The target is a MoaD family protein from Syntrophomonadaceae.

Target sequence: MKVLFFATLRKVTGCTETEVHGPADLEGVLRELGARYGSAFKEKVFPDGQLSRDVMVMINGHAVEHLGGSKAVVNEDDTIAIFPRLAGG

Starting nanobody, numbered sequentially along its chain: QVQLQESGGGLVQAGGSLRLSCAASGSLLGLIAMGWYRQAPGKEREFVAAIFSGGETYYADSVKGRFTISRDNAKNTVYLQMNSLKPEDTAVYYCAVFLYRGGAKEYWGQGTQVTVSS

Folding the sequences together gives this model.
């Protein structure tokens, strides 16, 4: 699945997009991204193993709050977009 | 290339209403979301509302129930209807467009000032 980073998250990850393969839910995707990008990513997006309220996550055009949050099902052809609530200034 | 033109800002009394518009020129192929951020003096630019390509809407808690985002697909235009305005809503409001087209792309307007007087 493809993961897109917008606004200030691009500085945290150092890229505009990446790919994740294998996980069946958003929690698994975020855990892999936390391993890739380290503590700055975890603190911003996935603090203490929970999806941060400081970001918005969308799967295939749908907000994850309507898909089960961190338990939202993901498929290999999905597009995941991550937006920060604070976009800098 | 996408260019964004905001309009509809101005001065309004507390409790009043304004409607912001953002017209996008160029192709929106690969659209992910259109939305609004705002920046008050001395603060970071913060999320207000978005409409996702699937039509779902999402709002910051501070504006939920008072603001409504909508989209006219025929005109590539997004609107922000702002009701029950408070002085705390005073900010420059920025339109943003997020899309995937040969990569993740983001576009920002130049902003429109909204001032809410008590």
């Amino acid at each position: 699945m493809k993961v897109l980073f917008f606004a200030t998250l691009r500085k945290v990850t150092g890229c505009t997009e990446t790919e994740v393969h294998g996980p069946a839910d958003l929690e698994g995707v975020l855990r892999e991204l936390g391993a890739r990008y380290g503590s700055a990513f975890k603190e911003k997006v996935f603090p203490d193993g929970q999806l941060s309220r400081d970001v918005m996550v969308m799967i295939n055009g749908h907000a994850v709050e309507h898909l089960g949050g961190s338990k939202a099902v993901v498929n290999e052809d999905d597009t995941i977009a991550i937006f920060p609530r604070l976009a800098g200034g | 290339q996408v260019q964004l033109q905001e309009s509809g800002g101005g001065l309004v009394q507390a409790g009043g209403s304004l409607r912001l518009s953002c017209a996008a020129s160029g192709s929106l192929l690969g659209l992910i979301a259109m939305g609004w951020y705002r920046q008050a003096p001395g603060k970071e630019r913060e999320f207000v509302a978005a409409i996702f390509s699937g039509g779902e809407t999402y709002y910051a808690d501070s504006v939920k129930g008072r603001f409504t985002i909508s989209r006219d697909n025929a005109k590539n235009t997004v609107y922000l209807q702002m009701n029950s305005l408070k002085p705390e809503d005073t900010a420059v409001y920025y339109c943003a467009v997020f899309l995937y087209r040969g990569g993740a792309k983001e576009y920002w307007g130049q902003g429109t000032q909204v001032t809410v007087s008590s």

All structures and effects described here are computed predictions and may not reflect real binding.

## Positions 52 and 103

True or false: mutating the nanobody with p.Phe52Ile and p.Gly103Asp weakens binding. True, it is predicted to become much weaker.

In the binder's CDR2 loop, Phe52 rests against target Met58, Gly61 and Ala63, while isoleucine reaches only Met58. In CDR3, Asp103 grazes target Glu17 as glycine did, but brings like charges together. Either mutation could be responsible, and the starting design remains the current lead.

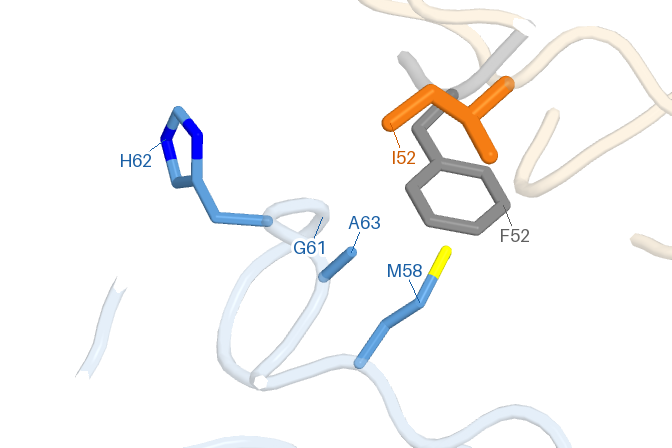
Mutation p.Phe52Ile near target Met58, Gly61 and Ala63, with the old side chain gray, the new one orange and target residues blue. In every panel, a dashed line is a polar contact in that particular model; the discussion ignores those that don't recur across predictions.

## Positions 32, 52 and 105

Where does the trio p.Ile32Tyr, p.Phe52Leu and p.Lys105Arg belong: stronger, weaker or no change? Weaker, by a large predicted margin.

In CDR1, Ile32 touches target Phe6, Met58 and Phe83. Tyrosine keeps Met58 but trades the aromatic partners for Leu4, Thr79 and Ala81. Binder Leu52 loses target Gly61, and position 105 stays peripheral. A poorer hydrophobic fit is plausible, though the mutations cannot be separated.

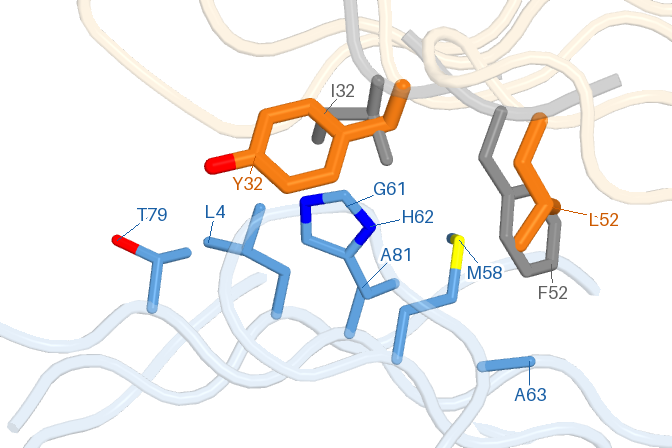
Mutations p.Ile32Tyr and p.Phe52Leu near target Leu4, Met58, Ala63 and Ala81.

## Positions 56, 100 and 105

What is the predicted effect of p.Glu56Asp, p.Tyr100Leu and p.Lys105Leu on binding? Positive.

The shorter Asp56 in CDR2 preserves hydrogen bonds to target His62, His66 and the Ala63 backbone. In CDR3, Leu100 still lies against target Lys2 and Leu4, but gives up tyrosine's hydrogen bonds to Lys2 and Glu17. Binder Leu105, like the lysine, hardly meets the target. These contacts do not readily explain the gain. All three mutations carry forward in the new lead.

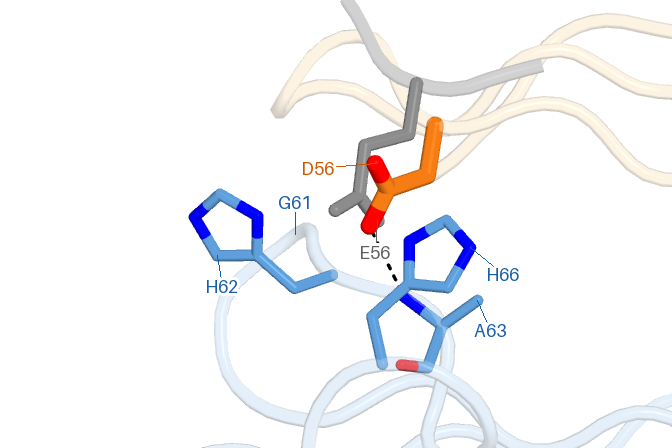
Mutation p.Glu56Asp beside target His62, Ala63 and His66.

## Positions 98, 100 and 104

Do p.Phe98Asp, p.Leu100Gln and p.Ala104Trp make the current lead a weaker binder? Yes, far weaker in the prediction.

These CDR3 positions cover a largely hydrophobic target patch that includes Leu4, Phe6 and Phe83. The candidate cannot be placed reliably, so its contacts are unknown. Putting a charge against aromatic rings, making position 100 polar or crowding position 104 could each hurt.

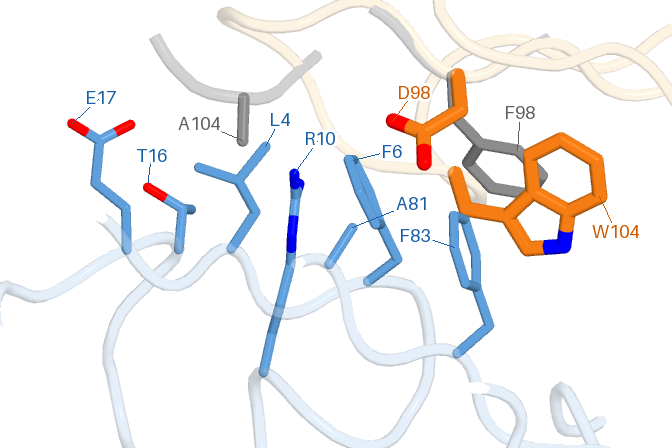
Mutations p.Ala104Trp and p.Phe98Asp overlaid on the lead's pose, near target Leu4, Phe6 and Phe83.

## Threonine at 53

True or false: p.Ser53Thr weakens binding. True, predicted binding falls sharply.

Ser53 in CDR2 only brushes target Met58 and Gly61, yet with threonine the model finds no convincing complex. The contacts do not explain this; perhaps the branched side chain disturbs the loop's shape.

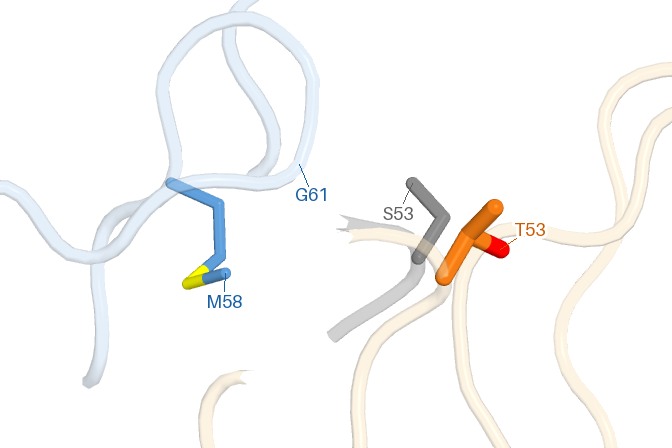
Mutation p.Ser53Thr near target Met58 and Gly61.

## Phenylalanine at 58

Which bin fits p.Tyr58Phe: stronger, weaker or no change? Much weaker, the model predicts.

Binder Tyr58 lies against target Met56, Ala63 and Glu65, and hydrogen bonds to Glu65. Without the hydroxyl, the ring still meets Met56 and Glu65, but the bond and the Ala63 contact disappear. Framework Gln39 also lets go of target Gly89. A well-placed polar group seems valuable at position 58.

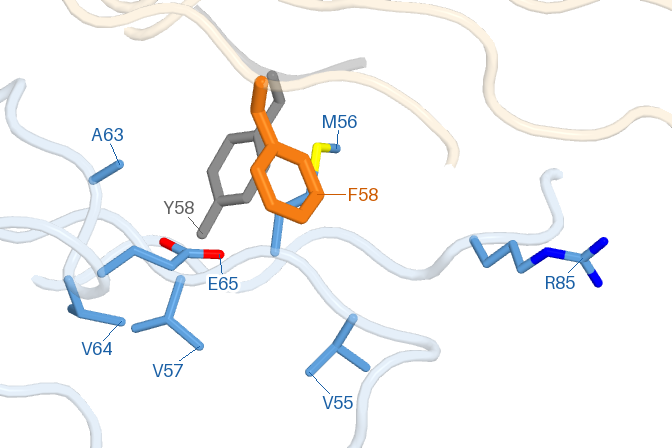
Mutation p.Tyr58Phe beside target Met56, Ala63 and Glu65.

## Positions 52 and 54

What is the effect of p.Phe52Trp with p.Gly54Asn? Negative, and strongly so in the prediction.

In the current lead, Phe52 contacts target Met58, His62 and Ala63, while Gly54 makes a backbone hydrogen bond with target Gly61. No dependable arrangement emerges for the candidate. Both mutations add bulk, which may not fit where CDR2 runs so close to the target.

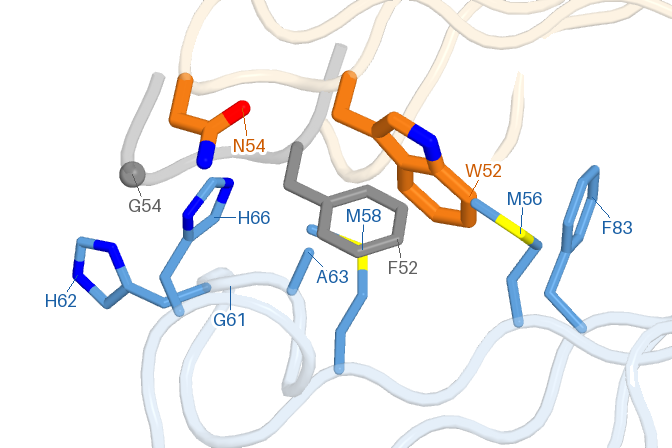
Mutations p.Phe52Trp and p.Gly54Asn near target Met58, Gly61 and His62.

## Tryptophan at 106

Does p.Glu106Trp weaken the binder? Yes, it is expected to bind much more weakly.

Glu106 in CDR3 hydrogen bonds to the backbone of target Ala7 and sits against target Arg10. Tryptophan's contacts are uncertain because the complex is poorly defined, but it lacks the acidic group that likely suits this spot.

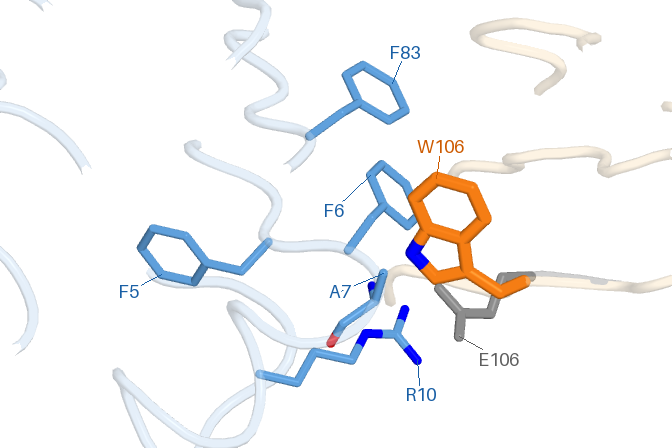
Mutation p.Glu106Trp overlaid on the lead's pose, near target Ala7 and Arg10.

## Positions 52, 56 and 58

True or false: p.Phe52Tyr, p.Asp56Thr and p.Tyr58His together weaken binding. True, and the predicted loss is large.

This candidate rewrites much of the CDR2 face, which covers target Met56 and Met58 and hydrogen bonds to His62, Glu65 and His66. Disrupting that network could explain the result, but the model gives no trustworthy placement, and no single mutation can be blamed.

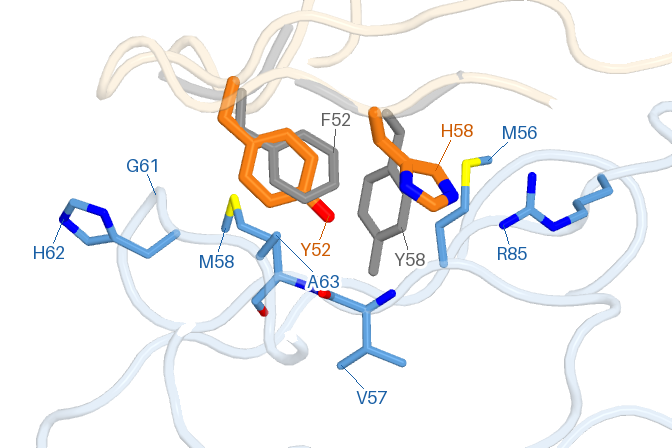
Mutations p.Phe52Tyr and p.Tyr58His overlaid on the lead's pose, near target Met56, Met58 and Ala63.

## Methionine at 104

Stronger, weaker or no change: where does p.Ala104Met go? Far weaker, by prediction.

Binder Ala104 nestles against target Leu4, Phe6 and Thr16, while its backbone hydrogen bonds to target Arg10 and Glu17. With methionine, the binding mode becomes uncertain. Since both side chains are hydrophobic, size is the likelier problem.

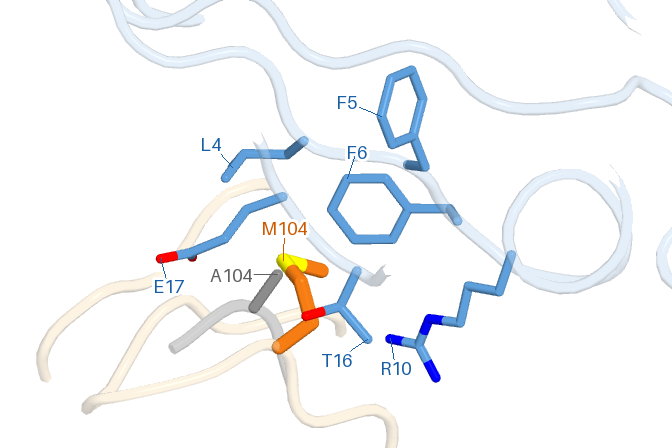
Mutation p.Ala104Met among target Leu4, Phe6 and Thr16.

## Positions 52 and 99

How do p.Phe52Tyr and p.Leu99Ile affect predicted binding? Negatively, by a wide margin.

Tyrosine adds a hydroxyl to the binder ring that meets target Met58, His62 and Ala63. Leu99 in CDR3 only skims target Phe6, though isoleucine's different branching might alter the loop. The candidate has no reliable modelled position, leaving the cause open.

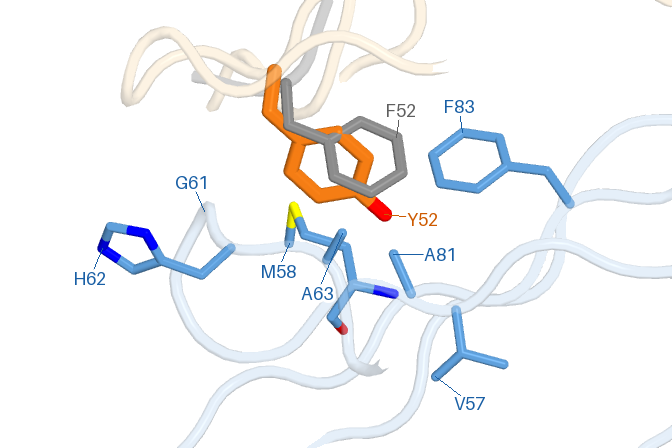
Mutation p.Phe52Tyr overlaid on the lead's pose, near target Met58, His62 and Ala63.

## Histidine at 103

Does p.Gly103His make a weaker binder? No, it is predicted to make a stronger one.

Gly103 in CDR3 scarcely reaches target Glu17, whereas histidine forms a hydrogen bond with it. Offering a donor to this acidic side chain probably explains the gain, even as binder Phe52 loses contact with target His62. This candidate becomes the current lead.

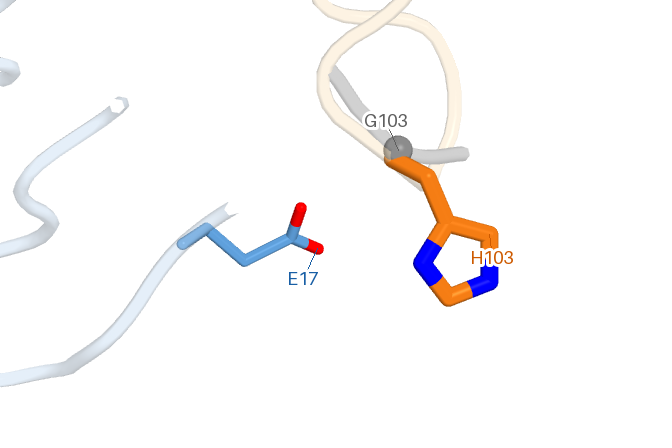
Mutation p.Gly103His beside target Glu17.

## Positions 32, 52 and 102

True or false: p.Ile32Met, p.Phe52Trp and p.Gly102Leu weaken binding. True, modelled binding is much weaker.

Binder Met32 keeps target Leu4 and Met58 but loses isoleucine's contact with Phe83. Trp52 retains phenylalanine's partners and adds target His62, while Leu102 stays at the binder's edge of the interface. The lost Phe83 contact may matter, but its effect is not isolated.

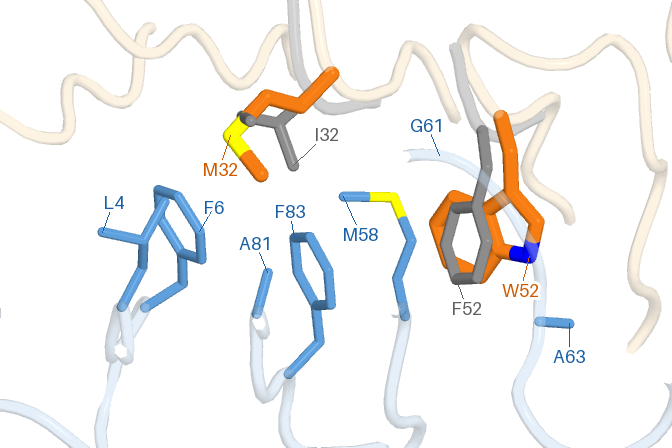
Mutations p.Phe52Trp and p.Ile32Met near target Leu4, Met58 and Phe83.

## Positions 58, 100 and 104

How would you sort the combination of p.Tyr58Asn, p.Leu100Gly and p.Ala104Gly: stronger, weaker or no change? Weaker, says the prediction.

Binder Asn58 hydrogen bonds to target Arg85 in place of Glu65. The new CDR3 glycines surrender close packing against target Lys2, Leu4, Phe6 and Thr16, and position 104 loses its backbone bond to target Glu17. Lost packing and a floppier loop are plausible causes.

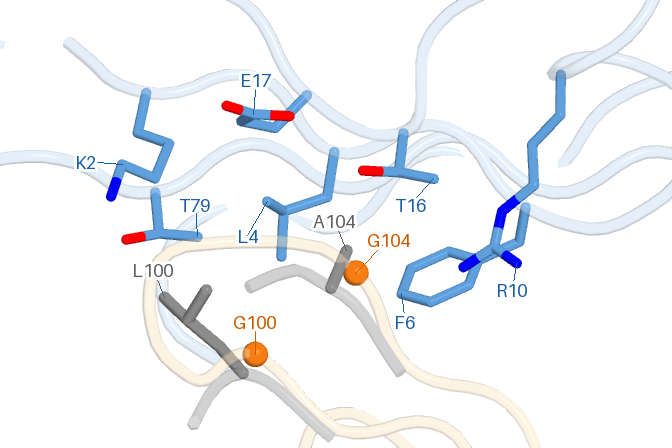
Mutations p.Ala104Gly and p.Leu100Gly near target Lys2, Leu4 and Phe6.

## Positions 32 and 54

What word sums up the effect of p.Ile32Pro and p.Gly54Ala? Negative, with a steep predicted drop in binding.

Binder Ile32 touches target Leu4, Met58 and Phe83, while proline makes no lasting contact. Binder Ala54 rests against target Gly61 and His62 but lacks glycine's backbone hydrogen bond to Gly61. Either loss could matter, and both mutations restrict the backbone.

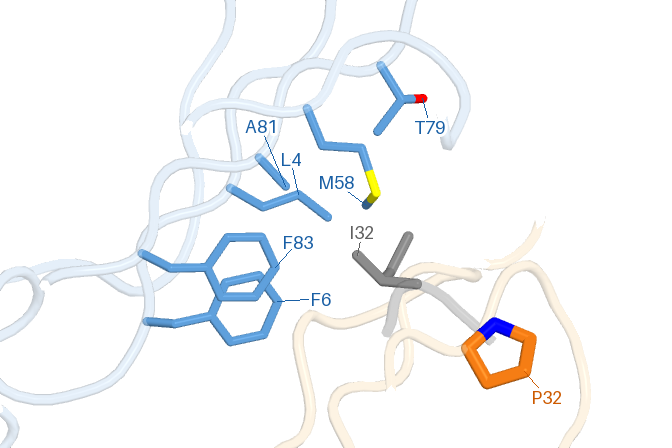
Mutation p.Ile32Pro near target Leu4, Met58 and Phe83.

## Asparagine at 104

Does p.Ala104Asn weaken the binder? Yes, greatly, according to the model.

Asparagine brings a larger, polar group to alanine's niche by target Leu4, Phe6 and Thr16, and no credible complex results. Together with the methionine candidate, this suggests there is little spare room, whatever the chemistry.

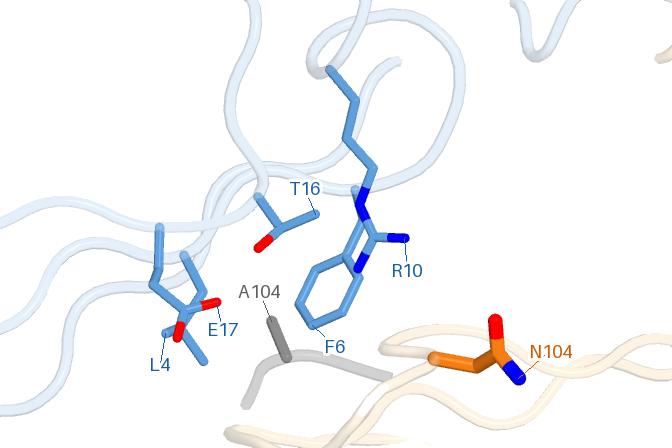
Mutation p.Ala104Asn overlaid on the lead's pose, near target Leu4, Phe6 and Thr16.

## Positions 98 and 102

True or false: p.Phe98Trp with p.Gly102Lys weakens binding. True, it is predicted to be weaker.

In CDR3, Trp98 meets target Phe6 and Phe83 just as phenylalanine does, and Lys102 gains no firm contact. Elsewhere, binder Glu106 loses its salt bridge with target Arg10, and binder Phe52 parts from target Phe83. The larger ring may nudge its neighbours, although lysine could also contribute.

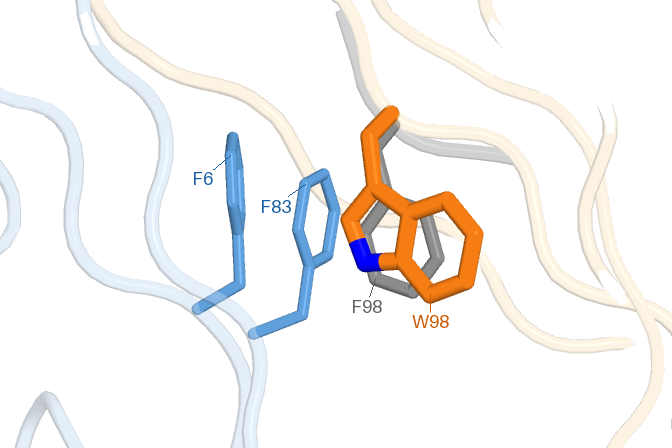
Mutation p.Phe98Trp beside target Phe6 and Phe83.

## Positions 58 and 59

Which bin takes p.Tyr58Asn with p.Tyr59Trp: stronger, weaker or no change? Stronger, in the prediction.

Binder Asn58 keeps target Met56, gives up Ala63 and Glu65, and hydrogen bonds to Arg85. Its neighbour Tyr59 has no stable target contact, but Trp59 also bonds to Arg85. That bond uses the binder's backbone, so any benefit from the new ring may be indirect. Engaging Arg85 plausibly outweighs the losses, which include binder Asp56's hydrogen bond to target His66. The credit belongs to the pair, and both are kept.

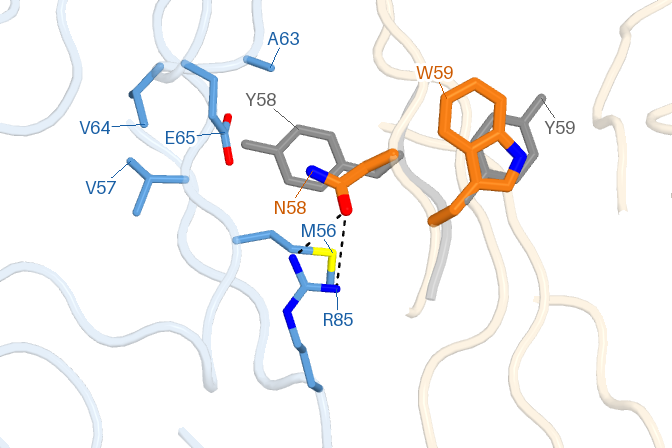
Mutations p.Tyr58Asn and p.Tyr59Trp near target Met56, Glu65 and Arg85.

## What the predictions favor

That last candidate is the best overall, with much stronger predicted binding than the start. It carries p.Glu56Asp, p.Tyr58Asn, p.Tyr59Trp, p.Tyr100Leu, p.Gly103His and p.Lys105Leu.

Final sequence: QVQLQESGGGLVQAGGSLRLSCAASGSLLGLIAMGWYRQAPGKEREFVAAIFSGGDTNWADSVKGRFTISRDNAKNTVYLQMNSLKPEDTAVYYCAVFLLRGHALEYWGQGTQVTVSS

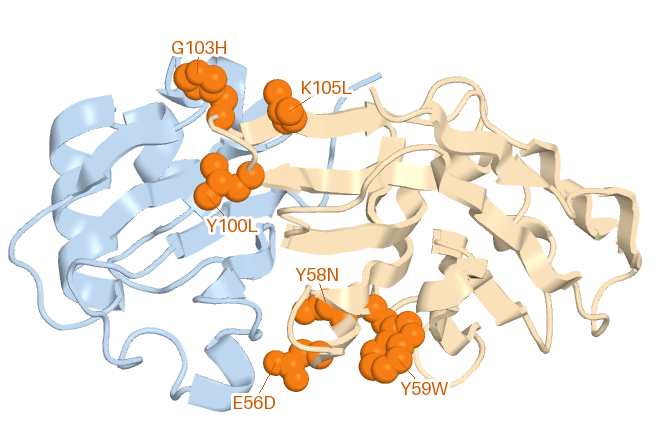
The final complex, with the target pale blue, the binder pale orange and side chains that differ from the start as orange spheres.

The predictions favor closely fitted hydrophobic side chains over target Leu4, Phe6, Met58 and Phe83, supplied by binder Ile32, Phe52, Phe98, Leu100 and the small Ala104. The unmutated framework, including Tyr37, Gln39, Glu44, Arg45 and Phe47, holds the target's tail from Pro84 to Gly89, largely through hydrogen bonds to its backbone.

Around that core, they favor matched polar partners: binder Asp56 by target Ala63 and His66, a donor such as His103 for target Glu17, and acidic Glu106 for target Arg10. Binder position 58 appears to need a hydrogen-bonding side chain, and does best as asparagine alongside Trp59, with both engaging target Arg85.

Single mutations in the model argue against enlarging binder Ala104, branching Ser53, stripping the hydroxyl from Tyr58 or replacing Glu106 with a bulky aromatic. The evidence for keeping Ile32, Phe52, Gly54 and Phe98 comes only from combined mutations, but every candidate that changes one of them is predicted to bind more weakly.